A binder for this site on the Ig-like C1-type domain of human MHC class I polypeptide-related sequence A faces a mixed surface. Its loops and strands present aromatic rings and aliphatic side chains beside an acidic group and exposed backbone, so a partner has to cover nonpolar atoms without stranding polar ones.

Target sequence: PMVNVTRSEASEGNITVTCRASGFYPWNITLSWRQDGVSLSHDTQQWGDVLPDGNGTYQTWVATRICQGEEQRFTCYMEHSGNHSTHPVP

Starting minibinder, 66 residues: NHLSAAERRRLLRRRRRLQEFIAAALERIRENRKRGGEEAERKIAYAKRHITDFEEMIEEIERLLQ

All structures and outcomes here are computed predictions, not measurements, and real binding may differ.

Initially, the binder's first helix pairs R14 and R17 with target D49 and lays F21 against target L51 and P52. On the second helix, Y46, R49 and H50 gather around target G56, D53 hydrogen-bonds to target Y25 and Y58, F54 covers target P52, and M57 meets target W27.

Step 1 is R14→H/H50→G/E60→R, and the predicted hold on the target is much tighter. H14 gives up the salt bridge to target D49 but rests against D49 and V50, hydrogen-bonding to the V50 backbone, while binder R10 takes up the charge pairing. G50 sheds the histidine's hydrogen bonds to target G56 and Y58, and R60 reaches target W27, which the glutamate did not. Less bulk at position 50 may let the helices settle better, though the edits cannot be credited separately. All three are carried forward.

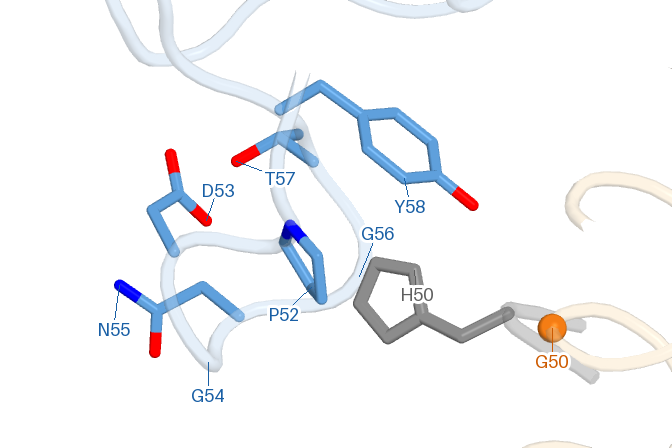
Binder H50→G beside target P52 through Y58, with the old side chain gray, the new one orange and target residues blue. Only one of the repeated predictions is pictured each time, with dashes for its possible hydrogen bonds; the text counts only contacts that most of the models share.

In step 2, L18→Y/R49→F/F54→L is set against the best design so far, and its computed binding is far inferior. No reliable arrangement emerges. Binder L18 had no stable contact, but R49 hydrogen-bonded to the target G56 backbone, which a phenylalanine side chain cannot do. Leucine may also cover target P52 and Y58 less well than the flat ring of F54.

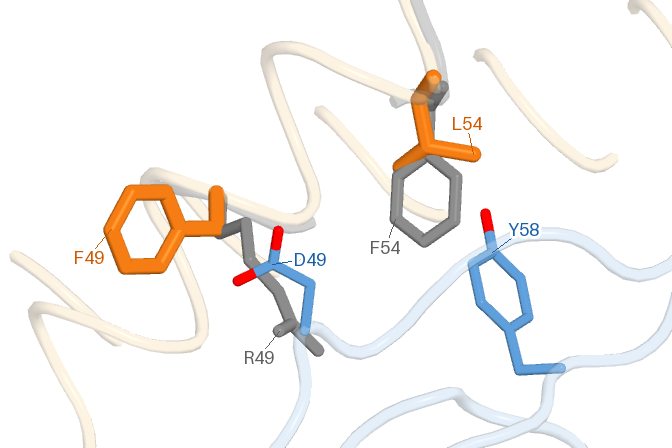
Binder R49→F/F54→L with target D49 and Y58, the old binder superimposed on the new pose.

In step 3, A25→S/K34→R/K43→E raises predicted binding. None of these positions touches the target consistently, before or after. Elsewhere, binder R17 replaces F21 against target L51, and binder M57 gains target V50. The effect may be indirect, as the contacts do not explain how it arises. These edits are kept.

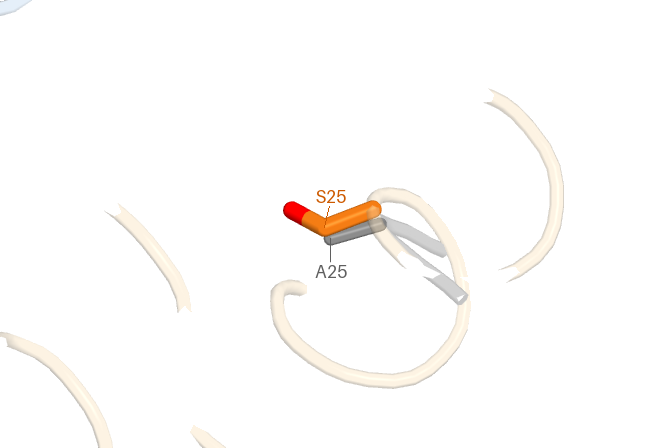
Binder A25→S, with no target residue near enough to draw.

Against the best design so far, step 4, R10→L/E56→I/M57→E, is expected to lose heavily on binding. The binder's placement becomes uncertain. Its R10 had engaged target W47 and D49, and E56 had hydrogen-bonded to target W27; neither replacement has a polar side chain. M57 lay among target W27, V50 and Y58, where a carboxylate would probably be costly to strip of water.

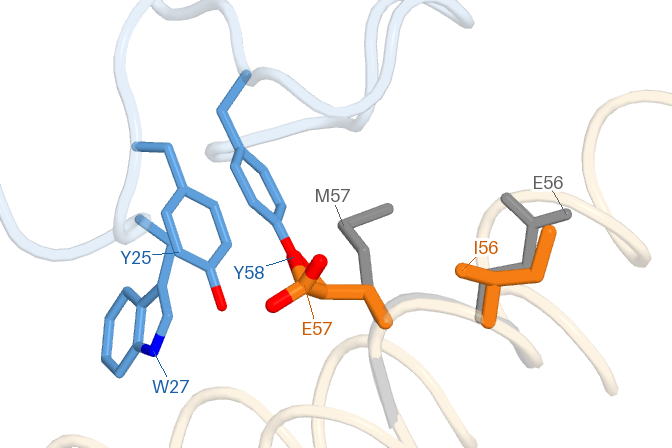
Binder E56→I/M57→E with target Y25, W27 and Y58, the old binder superimposed on the new pose.

Step 5, H14→I/E56→L/M57→I, is a large predicted loss for binding. With no trustworthy pose, only the old contacts offer clues. Isoleucine cannot reproduce the hydrogen bond from H14 to target V50, and at position 57 its branched shape may fit beside target W27 less well than flexible methionine.

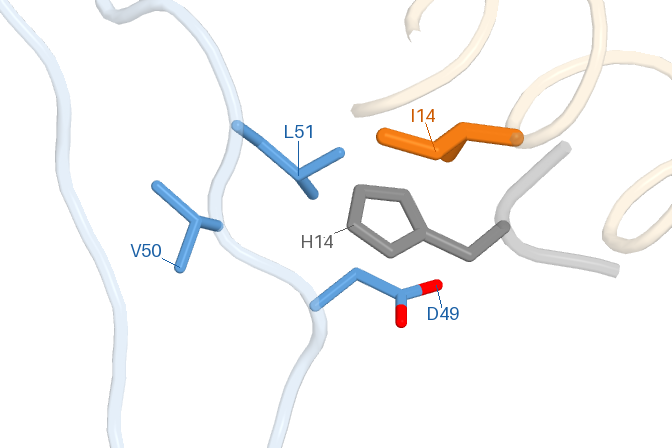
Binder H14→I with target D49, V50 and L51.

Step 6 is H14→Q/F21→Y/R60→E, and the modelled hold is about as tight as before. Q14 preserves the hydrogen bond to the target V50 backbone, suggesting that an amide can stand in for the imidazole. Y21 still meets target P52, and E60 still meets target W27, although binder F54 and M57 lose some packing. The edits are not adopted.

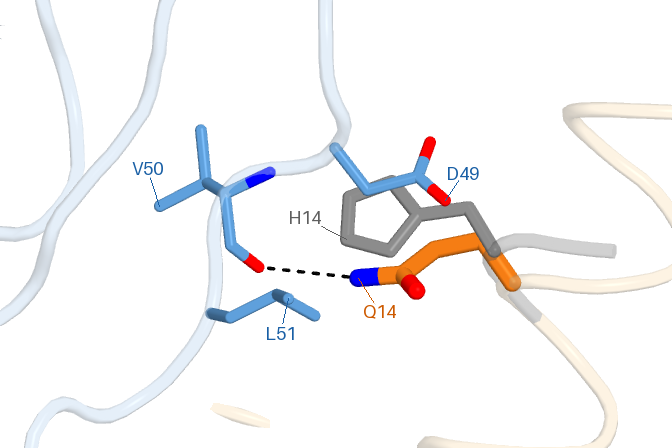
Binder H14→Q with target D49, V50 and L51.

In step 7, A24→K/Y46→R/L64→A is compared with the best design so far, and its predicted binding is superior. None of the replaced residues has a persistent contact by this stage, and of the new ones only R46 brushes the target, at G56. So little contact does not account for the gain. This variant becomes the best design so far.

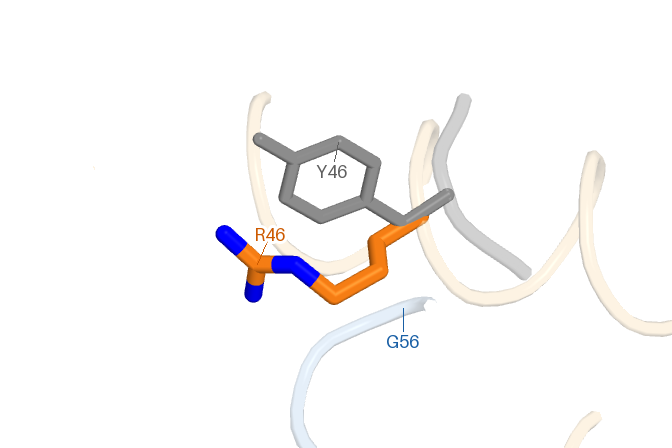
Binder Y46→R with target G56.

In step 8, E7→L/R49→Y/M57→F sharply lowers computed binding. The complex has no dependable geometry. Binder R49 only grazed target Y25, but E7 made a hydrogen bond to target H42 that leucine cannot supply. A rigid ring at position 57 may also crowd target W27, V50 and Y58.

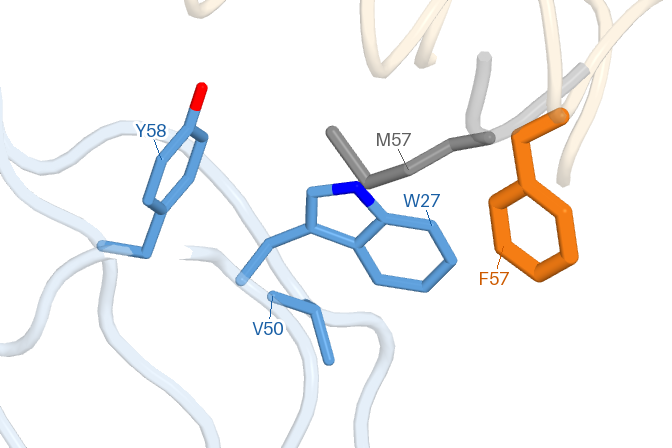
Binder M57→F with target W27, V50 and Y58.

Step 9, F21→L/E56→L/M57→V, is predicted to fall far behind the best design so far on binding. The new contacts cannot be assigned with confidence. Binder F21 had covered target P52, while E56 and M57 lay against target W27. Valine is plausibly too short to span the methionine's patch, and nonpolar character alone seems insufficient.

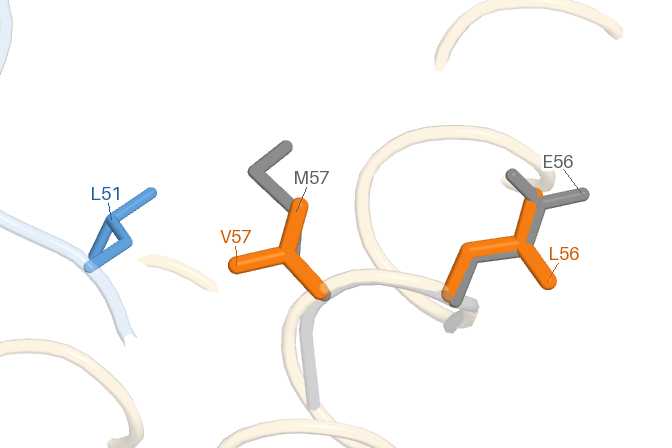
Binder E56→L/M57→V with target L51, the old binder superimposed on the new pose.

Step 10, H14→L/M57→L/R60→W, is a major loss for modelled binding. No convincing pose is found. L14 lacks a side-chain partner for the target V50 backbone, while L57 and W60 bring branching and bulk to positions that faced target W27. Any of these could disturb the fit.

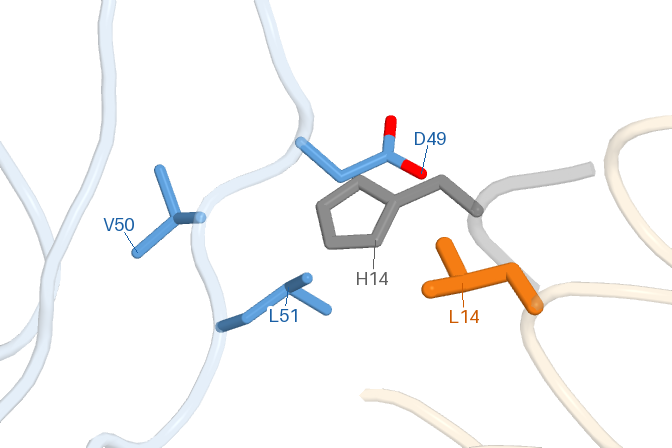
Binder H14→L with target D49, V50 and L51.

Step 11 is H14→R/R17→H/F54→A, and the expected hold is much looser. The binder cannot be placed reliably. Its R17 had paired with target D49 and leaned on target L51, roles that a shorter, mostly neutral histidine would probably fill poorly. Alanine removes the ring that covered target P52 and Y58, and R14 may not retain the histidine's backbone bond.

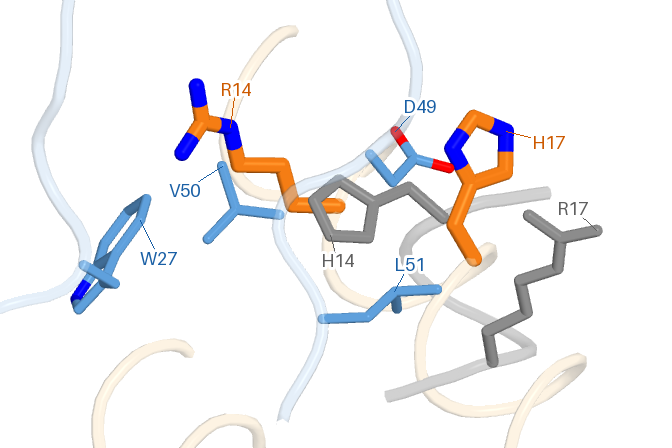
Binder H14→R/R17→H with target W27, D49, V50 and L51.

In step 12, H14→M/R17→P/R60→I greatly lowers predicted binding. The pose is again unresolved. The edits remove the groups that bonded to target V50 and D49, along with the arginine lying on target W27. Proline, which lacks a backbone NH, may also distort the first helix.

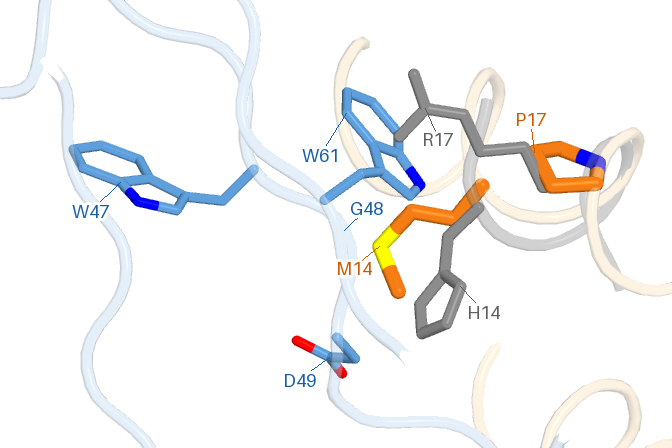
Binder H14→M/R17→P with target W47, G48, D49 and W61, the old binder superimposed on the new pose.

Against the best design so far, step 13, H14→R/F54→A/R60→E, loses by a wide margin on computed binding. The binder shifts, and position 14 leaves target D49 and V50 for W27. A54 keeps target P52 but not Y58, and E60 hydrogen-bonds to target W27. Binder R13 loses a salt bridge to target D49, and binder D53 its hydrogen bond to target Y25. The F54 ring may help keep the helices in register with the site.

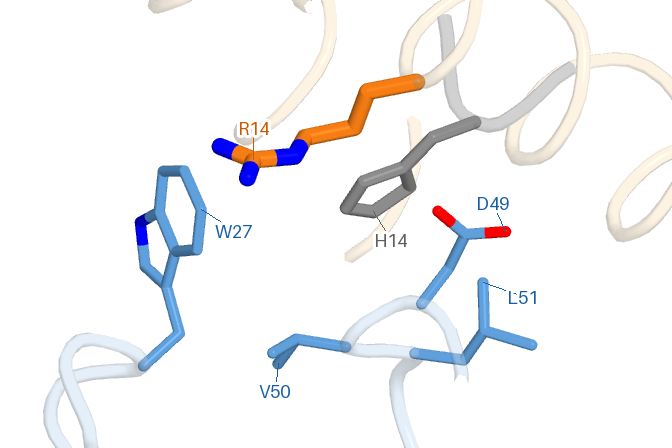
Binder H14→R with target W27, D49, V50 and L51.

Step 14, H14→R/R17→H/D53→N, is a severe predicted loss for binding. No arrangement is well supported. Binder D53 had hydrogen-bonded to target Y25 and Y58, and a neutral amide may accept those bonds less strongly. However, the other two edits also appear in step 11, so asparagine cannot be singled out.

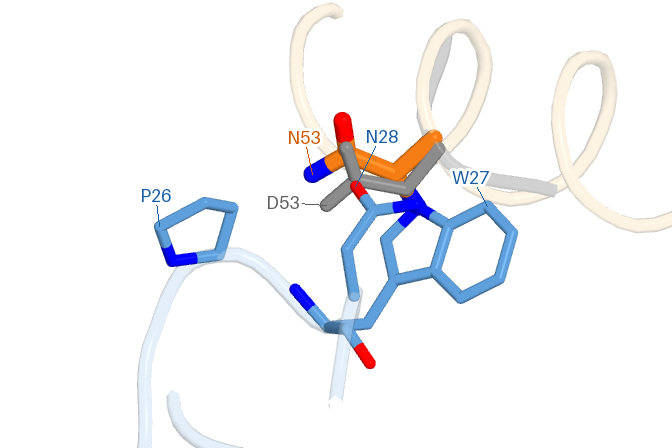
Binder D53→N with target P26, W27 and N28, the old binder superimposed on the new pose.

Step 15 is A5→E/H14→R/F54→K, and the computed hold is far looser. Where the binder sits is uncertain. Its A5 had no regular contact, so the likelier causes are the loss of H14 beside target V50 and the arrival of a charge where F54 covered target P52 and Y58.

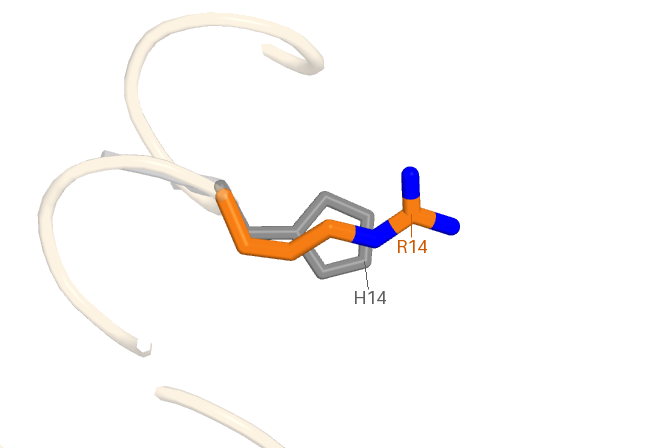
Binder H14→R, the old binder superimposed on the new pose, with no target residue near enough to draw.

In step 16, H14→F/Q19→K/G50→Q is set against the best design so far, and its predicted binding is inferior. F14 touches target D49 and L51 but makes no hydrogen bond to V50, and binder R13 and R17 lose their salt bridges to target D49. K19 has no lasting contact, and Q50 only skims the surface. A ring without histidine's polar atoms appears to suit this spot poorly.

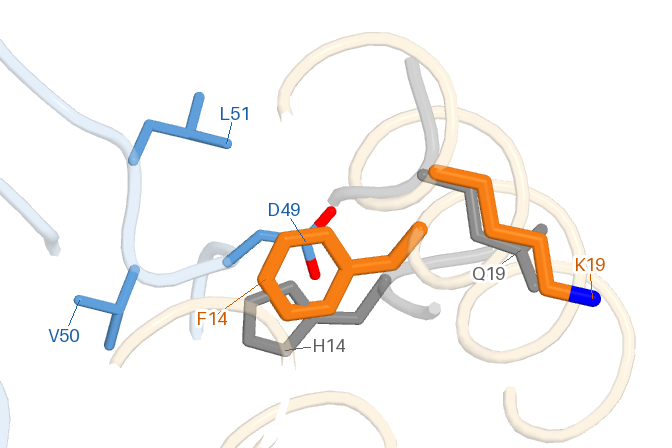
Binder H14→F/Q19→K with target D49, V50 and L51.

In step 17, H14→R/G50→E/R60→E lowers modelled binding. R14 forms a salt bridge to target D49, but the bond to the target V50 backbone disappears, as does the bridge from binder R13. E60 stays on target W27. E50 lightly touches target P52 and Y58, which lose contact with binder F21 and F54 respectively, perhaps because glycine left room for a closer approach.

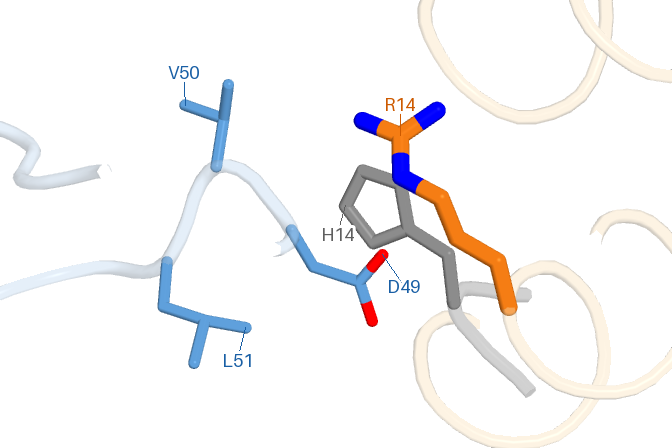
Binder H14→R with target D49, V50 and L51.

Step 18, H14→R/F21→Y/R28→E, is expected to lose to the best design so far on binding. Y21 lies against target L51 and P52, and position 28 remains without a stable partner. R14 again trades the backbone bond for a bridge to target D49, while binder R13 and R17 lose theirs and binder D53 loses its bond to target Y25. The added arginine seems to compete with its neighbours for the carboxylate.

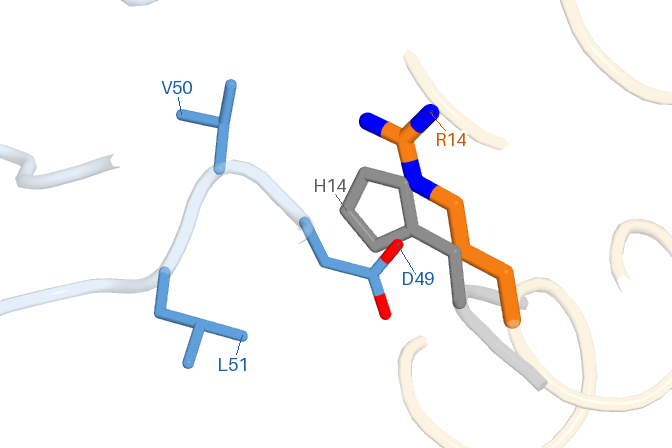
Binder H14→R beside target D49, V50 and L51.

The best design overall is that of step 7, which also carries the edits of steps 1 and 3. Its interface is modelled with confidence, and its predicted binding is far better than that of the start.

Its sequence: NHLSAAERRRLLRHRRRLQEFIAKSLERIRENRRRGGEEAEREIARAKRGITDFEEMIERIERALQ

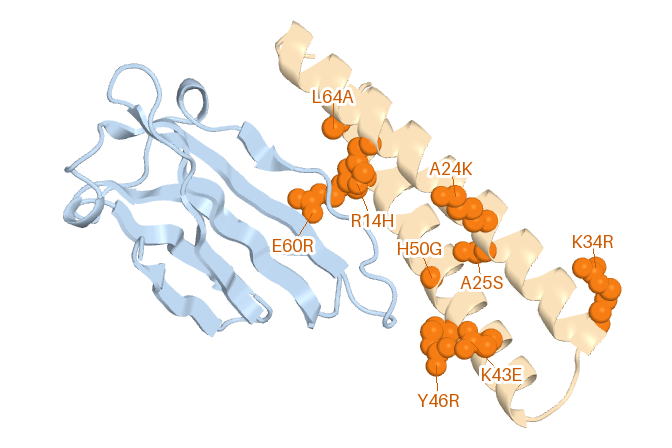
The whole final complex, with the target pale blue, the binder pale orange and side chains that differ from the start as orange spheres.

On the binder's first helix, the predictions favor arginines at 13 and 17 for target D49, with a neutral polar residue at 14, histidine or glutamine, to bond with the target V50 backbone. An aromatic ring at 21 covers target P52, and E7 reaches target H42. On the second helix, they favor aspartate at 53 for target Y25 and Y58, phenylalanine at 54 for target P52 and Y58, and methionine at 57 among target W27, V50 and Y58. Glycine appears to suit position 50. Binder E56 and R60 also lie against target W27, although position 60 can tolerate glutamate.

The predictions disfavor arginine or a purely nonpolar side chain at 14, and every variant that replaces binder R17, F54 or M57 fares far worse. Because the edits come in groups, these preferences remain inferences. Together they suggest matching the shape of the target's nonpolar patches while keeping partners for its carboxylate, hydroxyls and exposed backbone.